Substitutions in a nanobody against a RelE/ParE family toxin

The surface this nanobody covers is a mix of helix and beta strand, with hydrophobic side chains flanked by polar and charged ones. It belongs to a RelE/ParE family toxin from a type II toxin-antitoxin system of the Pasteurellaceae. All structures here are computed, and every effect on binding is estimated from those models rather than measured.

Target sequence: MRIFKTKAFNKFAQKNHILDSELLEAVVRAEQGLIDTDLGGAIIKQRIAREGQGRSGGFRSFIFYRINENSYFVAGISKNARNNISAQELAALKKLAKAYAALTPQQIELQIQNRLFIEVLPEGKHE

Starting nanobody: QVQLQESGGGLVQAGGSLRLSCAASGNIDGDDYMGWYRQAPGKEREFVAAIAEAGISAYADSVKGRFTISRDNAKNTVYLQMNSLKPEDTAVYYCASGFFDYWGQGTQVTVSS

This is the structural model for those sequences.
């Protein structure tokens, strides 16, 4: 499975000092069947555990999960922010997730080249 | 915070076209997508179209093939090109950020028969 951050999520992660290892842990939990909220349509909401704060002290992310062997961190939410998603927003997200399923490998590579998708790698990330 | 400002609404005859714009200002970090929603009198607000920063777009079935969403990331602006308009497209159109629940004030589109 390849794991990506969108550019918007990457900026959120950098601002909040969220490590790639913490993002990988959230996906590993999902792979083990430990999904915090399953919204349907290949969309999950997953807590991001922070070193020194445990799981309850972390952030949450919407993830397009297991779309053609890829997962995408698409939005970050602090624990103190409203995390309610309206029925209309969820409908939009489900349509977008389906559009992600239509991406070819060539289209995905173009987004990486344009720095619109940033891959999450096991070796961690030095900025 | 994010501020959203719609423009481009108006009155048009059936079969006509309009182009809506939504300019975003402020800090939009953490939001991957922006979208258009609409609400006709006496009806619930409904999804119209959405576009991610990467240009990936999706549409409600009722508008697919007639409406085109696009964005200019440098200007933080999202557009909705509405072609082959029908009277049932008459509504207030709202621009929204999908993850932070930021909404514009809306712009009226009226399609006369």
């Amino acid at each position: 499975m390849r794991i990506f951050k969108t550019k918007a999520f990457n900026k959120f992660a950098q601002k909040n000092h969220i490590l790639d290892s913490e993002l990988l842990e959230a996906v590993v939990r999902a792979e083990q069947g430990l999904i915090d909220t399953d919204l349907g349509g290949a969309i999950i909401k997953q807590r991001i555990a922070r070193e020194g704060q445990g799981r309850s002290g972390g952030f949450r992310s919407f993830i397009f999960y297991r779309i053609n062997e890829n997962s995408y961190f698409v939005a970050g939410i602090s624990k103190n922010a409203r995390n309610n998603i309206s029925a209309q927003e969820l409908a939009a997200l489900k349509k977008l997730a389906k559009a992600y399923a239509a991406l070819t490998p060539q289209q995905i590579e173009l987004q990486i080249q344009n720095r619109l998708f940033i891959e999450v790698l096991p070796e961690g990330k030095h900025e | 915070q994010v501020q959203l400002q719609e423009s481009g609404g108006g009155l048009v005859q059936a079969g006509g076209s309009l182009r809506l714009s939504c300019a975003a200002s402020g800090n939009i970090d953490g939001d991957d997508y922006m979208g258009w929603y609409r609400q006709a009198p006496g009806k619930e607000r409904e999804f119209v179209a959405a576009i991610a920063e990467a240009g990936i777009s999706a549409y409600a079935d009722s508008v697919k093939g007639r409406f085109t969403i696009s964005r200019d990331n440098a200007k933080n602006t999202v557009y909705l090109q509405m072609n082959s308009l029908k009277p049932e497209d008459t509504a207030v159109y709202y621009c929204a950020s999908g993850f932070f629940d930021y909404w514009g004030q809306g712009t009226q589109v009226t399609v006369s028969s």

Residues are numbered sequentially along each chain, without an antibody numbering scheme. At the outset, the binder's CDR1 lies near target T6 and Y100, CDR2 follows the target helix bearing L96 and A99, and CDR3 reaches target F62 and A75. Each step makes substitutions in the parent sequence, meaning the best design so far, and is compared with it.

1. The binder receives D31I and D32E in CDR1, and the predicted outcome is improved binding. Position 31 only grazes target A8 before and after. The longer E32 still rests against target T6, but trades a hydrogen bond with target Y100 for one with the backbone of A8. Binder E53 also gains a salt bridge to target K7, and binder I56 reaches target F117. The extra reach of glutamate may help, though neither substitution is tested alone. Both enter the parent sequence.

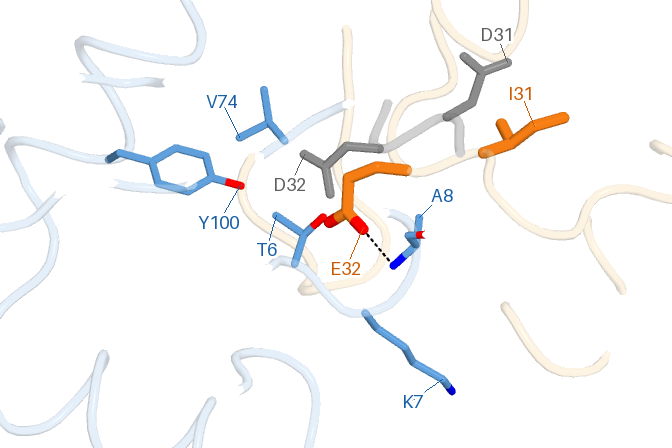
D31I and D32E near target T6, K7, A8 and Y100, with old side chains in gray, new ones in orange and target residues in blue. In every panel, a dashed line is a polar contact in that particular model; only those that persist from model to model count as bonds in the text.

2. F99W and D101N in CDR3 are expected to weaken binding. Binder F99 sits among hydrophobic target residues F62, V74, A75 and L93; tryptophan gives up V74 and picks up I85. Neutral N101 loses the salt bridge that D101 makes with target R82. Either the bulk or the lost charge could be responsible, and neither change is kept.

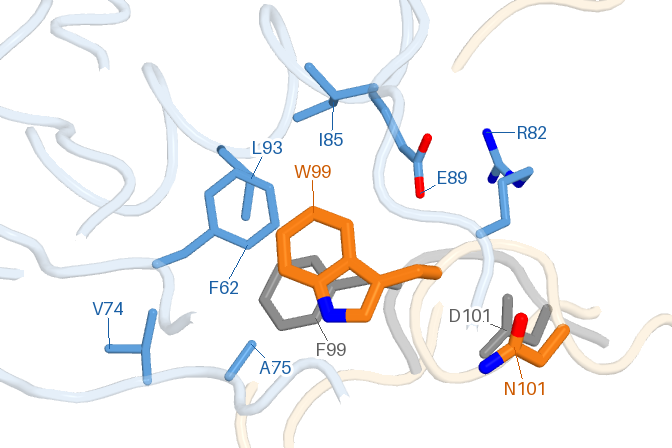
F99W and D101N with target F62, R82, I85 and L93.

3. The F99L and D101G variant is predicted to bind more tightly than the parent sequence. Binder L99 contacts target F62, I85 and L93, and the backbone of binder A54 gains a hydrogen bond to target Q111. Both the salt bridge and a backbone hydrogen bond to target R82 disappear, so these seem dispensable. Leucine may fit the hydrophobic patch better, or glycine may let the loop settle. Both are carried forward.

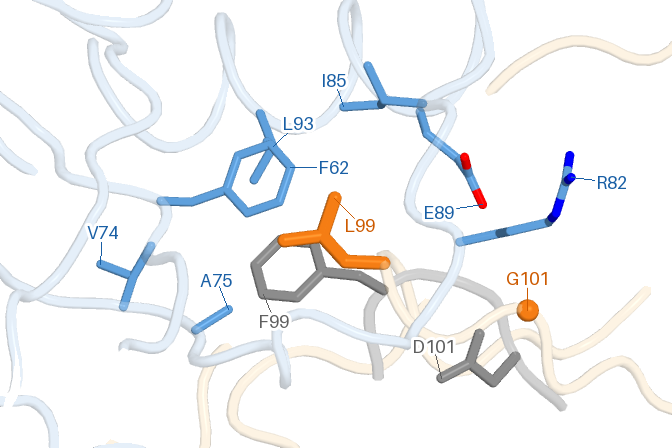
F99L and D101G with target F62, R82, I85 and L93.

4. CDR2 receives E53W and A54L, and the result is a steep decline in predicted binding. Tryptophan cannot replace the salt bridge from E53 to target K7. L54 touches target Q111 and L116 but lacks the backbone hydrogen bond to Q111. Binder Y33 also leaves target F64 and V74, suggesting that the added bulk displaces the neighboring loop. The pair is dropped.

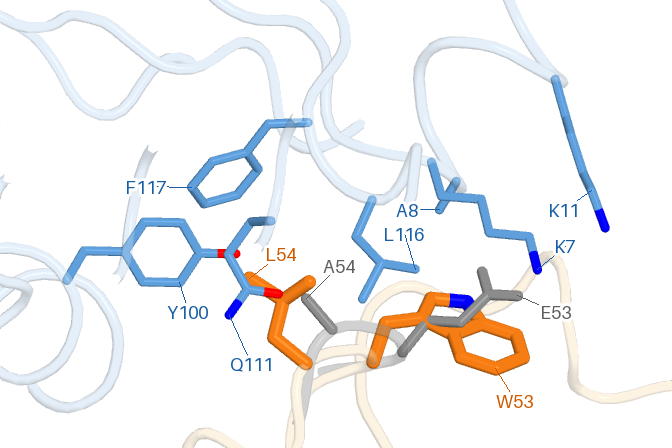
E53W and A54L with target K7, Q111 and L116.

5. G30D in CDR1 and Y59R in CDR2 are expected to leave binding about as it is. Binder D30 adds a contact with target F12, although a carboxylate is an unpromising partner for a nonpolar ring. Position 59 only skims target K95 with either side chain. The parent sequence stays.

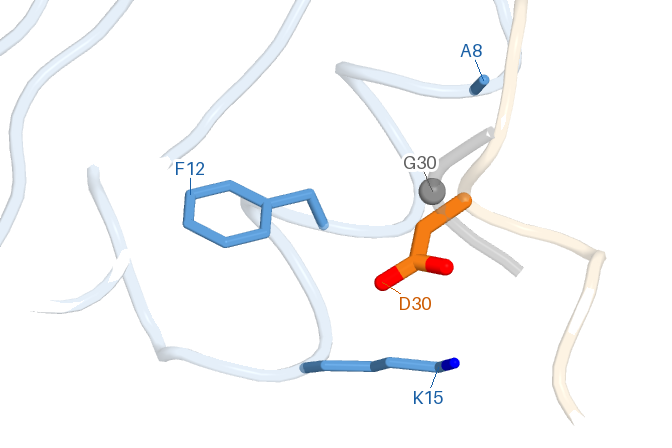
G30D with target A8, F12 and K15.

6. The S57A and Y59K variant is predicted to bind about as well as the parent sequence. Both CDR2 positions remain at the margin, 57 just brushing target A99 and 59 target K95. With so little contact, their chemistry probably matters little. Neither change is adopted.

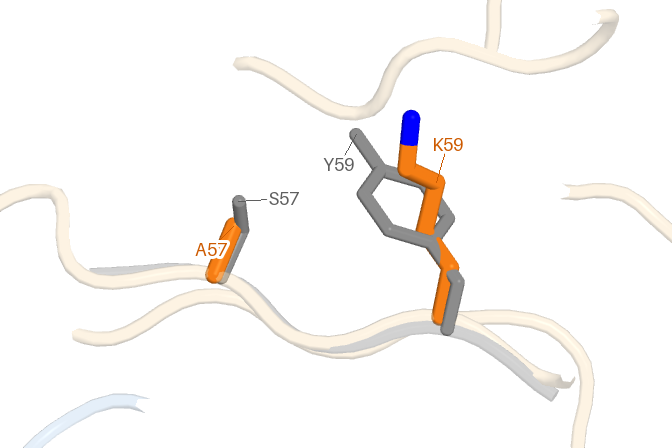
S57A and Y59K, with no target residue close enough to be drawn.

7. L99Y and F100Q are made in CDR3, and predicted binding declines. Binder Y99 keeps target F62 and reaches A75, but loses I85 and L93. Polar Q100 no longer rests on target A75 as F100 does. Both changes bring polar groups to a hydrophobic surface, a plausible cost, and both are discarded.

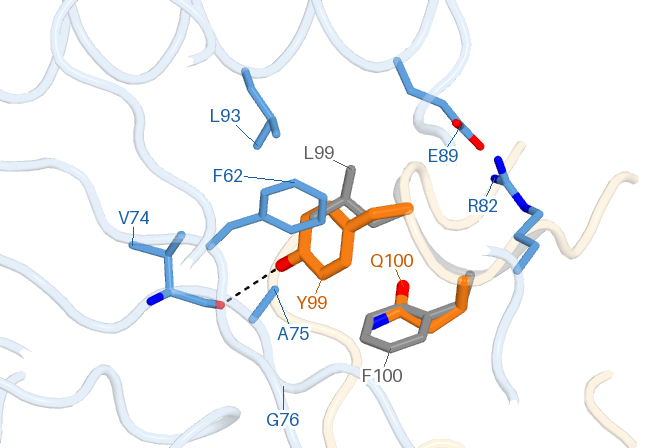
L99Y and F100Q with target F62, A75 and L93.

8. Y33F in CDR1 and F100L in CDR3 are expected to make little difference to binding. Binder F33 loses the hydroxyl's hydrogen bond to target Y100, yet keeps the ring's contacts with target F64, V74, L93, L96 and Y100. Binder L100 slips off target A75 and merely brushes G76. Unless the effects cancel, neither lost interaction is worth much. The parent sequence is unchanged.

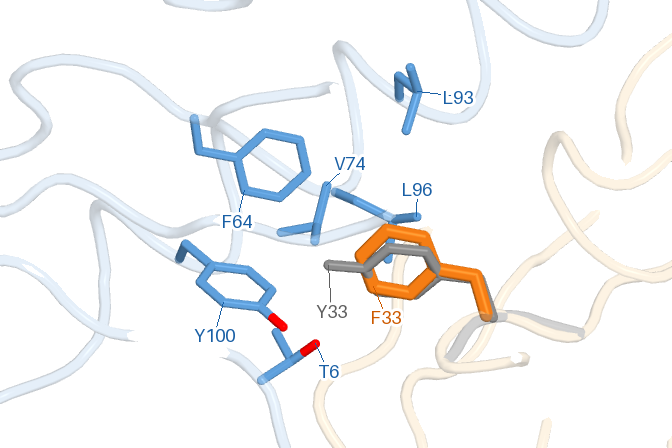
Y33F with target F64, V74, L93, L96 and Y100.

9. The Y33F and G98I variant is predicted to bind more strongly than the parent sequence. Binder F33 again fills the hydrophobic pocket. In CDR3, I98 lays a branched side chain against target A92 and L93, where glycine has none to offer. Binder Y37 gains a hydrogen bond to the backbone of target Q88, and the backbone of binder L99 gains one to target E89. Step 8 points toward I98 as the difference, but F100 also differs between those variants, so the credit is uncertain. Both substitutions are kept.

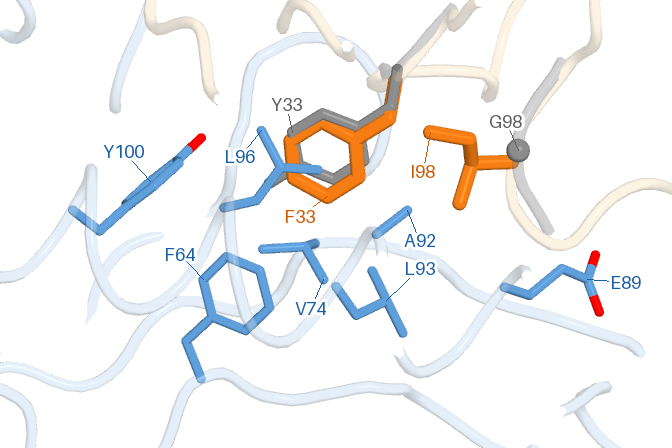
Y33F and G98I with target F64, A92, L93 and Y100.

10. The binder receives F33S and, in CDR2, A58M, and predicted binding falls sharply. Serine is too small to fill the pocket and barely reaches target L96, while M58 retains alanine's contacts with target K95 and L96. Binder D29 and E32 also lose polar links to target K11, T6 and A8. The emptied pocket is the likelier cause, and the pair is rejected.

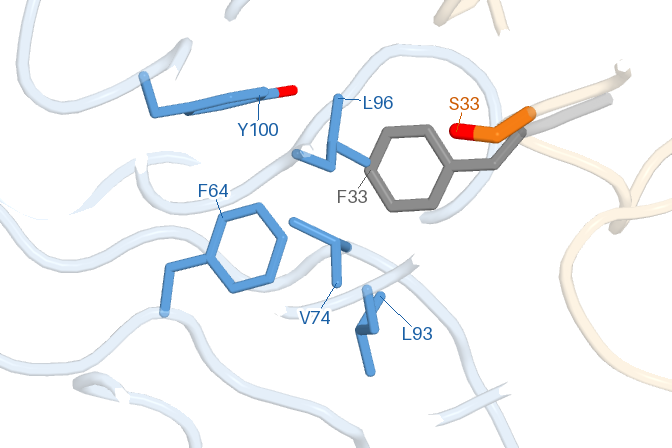
F33S with target F64, V74, L93, L96 and Y100.

11. D29L in CDR1 and A50D in CDR2 are expected to weaken binding greatly. Binder L29 lies along target K11 and K15 but cannot form aspartate's salt bridge to K11. Binder D50 places a charge against nonpolar target A92 and L96, where shedding its water is probably costly. Either could explain the loss, and neither is kept.

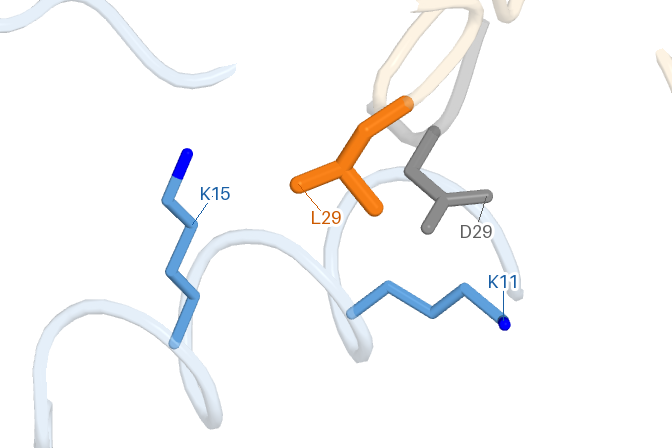
D29L with target K11 and K15.

12. The F33Y and Y59N variant is predicted to bind far less tightly than the parent sequence. Binder Y33 hydrogen bonds to the backbone of target V74 but loses F64, L93, L96 and Y100, while N59 stays peripheral near target K95. Tyrosine occupies this pocket in earlier designs, so its poor fit may depend on the surroundings, which now include binder I98. The parent sequence stands.

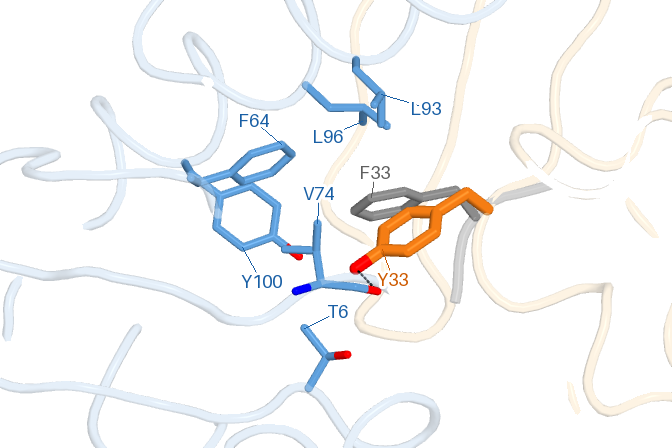
F33Y with target F64, V74, L96 and Y100.

13. I56V in CDR2 and L99I in CDR3 are introduced, with essentially no change in predicted binding. The shorter V56 loses target F117 but holds A99, Y100 and L103. Binder I99 keeps target F62 and L93, exchanges I85 for A75, and adds a backbone hydrogen bond to R82. Both sites appear to tolerate similar aliphatic side chains, and the parent sequence is retained.

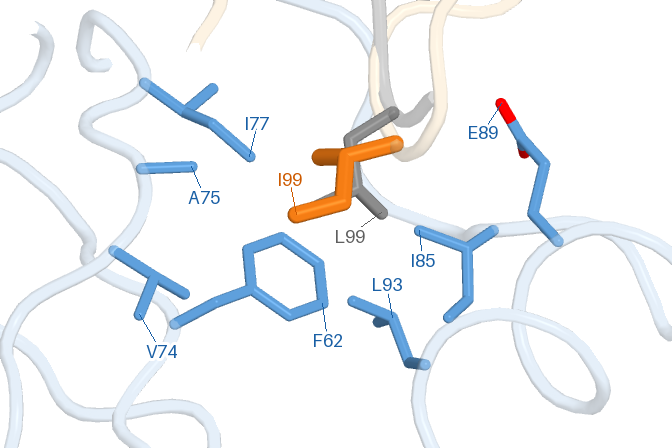
L99I with target F62, A75, I85 and L93.

14. F33Y and A54K are expected to weaken binding severely. Binder Y33 again misses most of the pocket, hydrogen bonding instead to target T6 and the backbone of V74, while binder E32 loses T6. Binder K54 forfeits the backbone hydrogen bond to target Q111 and makes only faint contact with L116. The echo of step 12 casts suspicion on tyrosine, though lysine may contribute. Both are dropped.

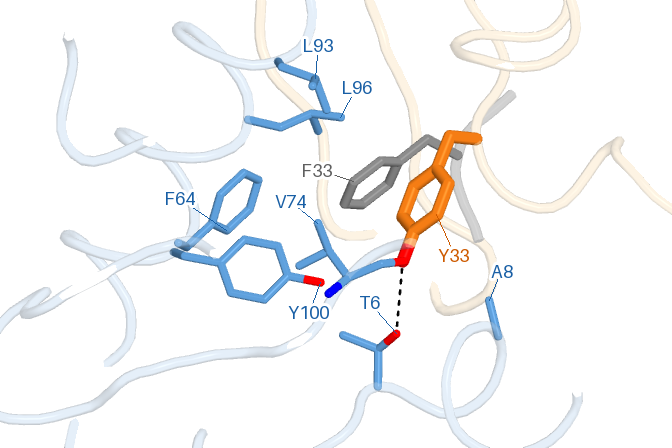
F33Y with target T6, A8, V74 and Y100.

15. The I56W and L99F variant is predicted to bind less well than the parent sequence. Binder W56 leaves target A99 and reaches Q111, while binder A54 loses its hydrogen bond to that residue, perhaps through crowding. Binder F99 adds target V74 and A75 to leucine's contacts. Touching more of the target evidently does not ensure a better fit, and neither change is kept.

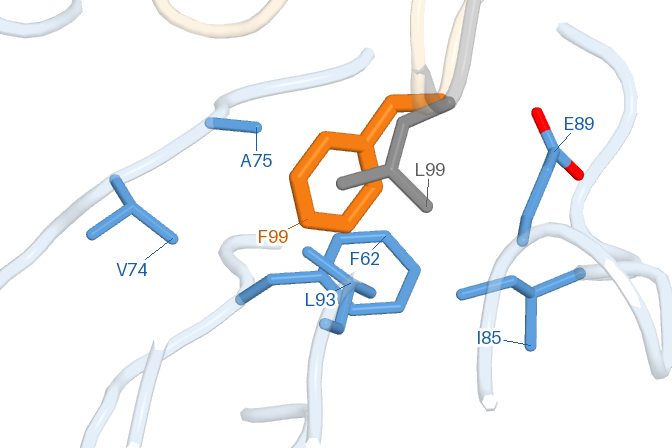
L99F with target F62, V74, A75, I85 and L93.

16. CDR1 receives G30P and E32K, and the predicted outcome is a large decline. Binder K32 loses glutamate's hydrogen bonds to target T6 and the backbone of A8, as expected when an acceptor becomes a donor. Binder P30 makes no lasting contact and may constrain the loop, and binder F33 loses target Y100. The pair is discarded.

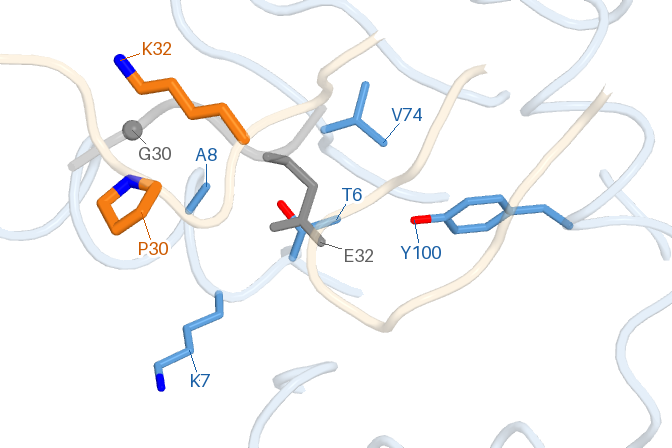
E32K and G30P with target T6, K7, A8 and Y100.

17. G30N and E53P are expected to reduce binding. Binder N30, like glycine, only grazes target A8. Proline removes the salt bridge to target K7, and neighboring binder A54 loses its hydrogen bond to target Q111. As in step 4, losing these links accompanies a decline, which suggests that they help hold CDR2 in place. The parent sequence stays.

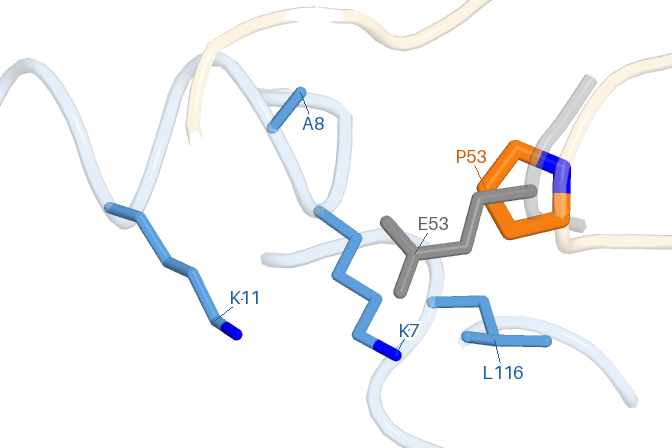
E53P with target K7, A8, K11 and L116.

The best design is the one from step 9, carrying D31I, D32E, Y33F, G98I, F99L and D101G. Its interface is modelled with confidence, and it is predicted to bind far better than the starting nanobody.

Final nanobody: QVQLQESGGGLVQAGGSLRLSCAASGNIDGIEFMGWYRQAPGKEREFVAAIAEAGISAYADSVKGRFTISRDNAKNTVYLQMNSLKPEDTAVYYCASILFGYWGQGTQVTVSS

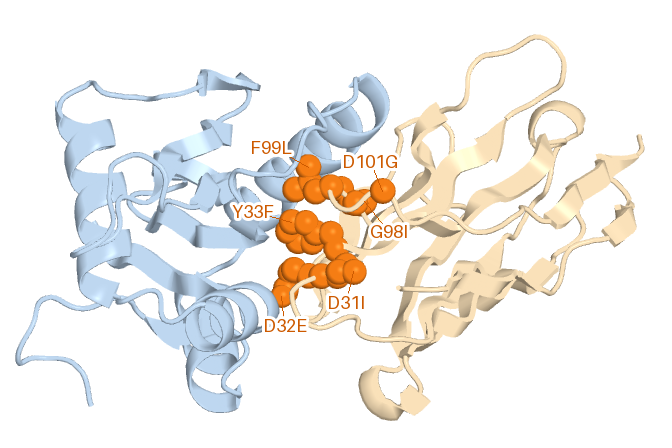
The final complex, with the target in pale blue, the binder in pale orange and side chains that differ from the start as orange spheres.

For this target, the predictions favor a hydrophobic center, though paired substitutions make each preference an inference. Binder position 33 suits phenylalanine in the pocket of target F64, V74, L93, L96 and Y100. Isoleucine at binder 98 covers target A92 and L93, leucine or isoleucine at 99 meets target F62 and L93, and isoleucine or valine at 56 meets target A99, Y100 and L103.

Around that center, the models favor acidic side chains: binder D29 for target K11, E32 for target T6 and A8, and E53 for target K7. They also favor keeping alanine at binder 50 and 54. The framework contributes too, with binder Y37 at target Q88, F47 at target A92 and K95, and D61 at target K95. Binder positions 57 and 59 appear more permissive.

The predictions argue against removing those acidic groups, burying a charge at binder 50, or placing bulky side chains at 53, 54 and 56 or aromatic ones at 99. At position 33 they disfavor serine and, once I98 is present, tyrosine.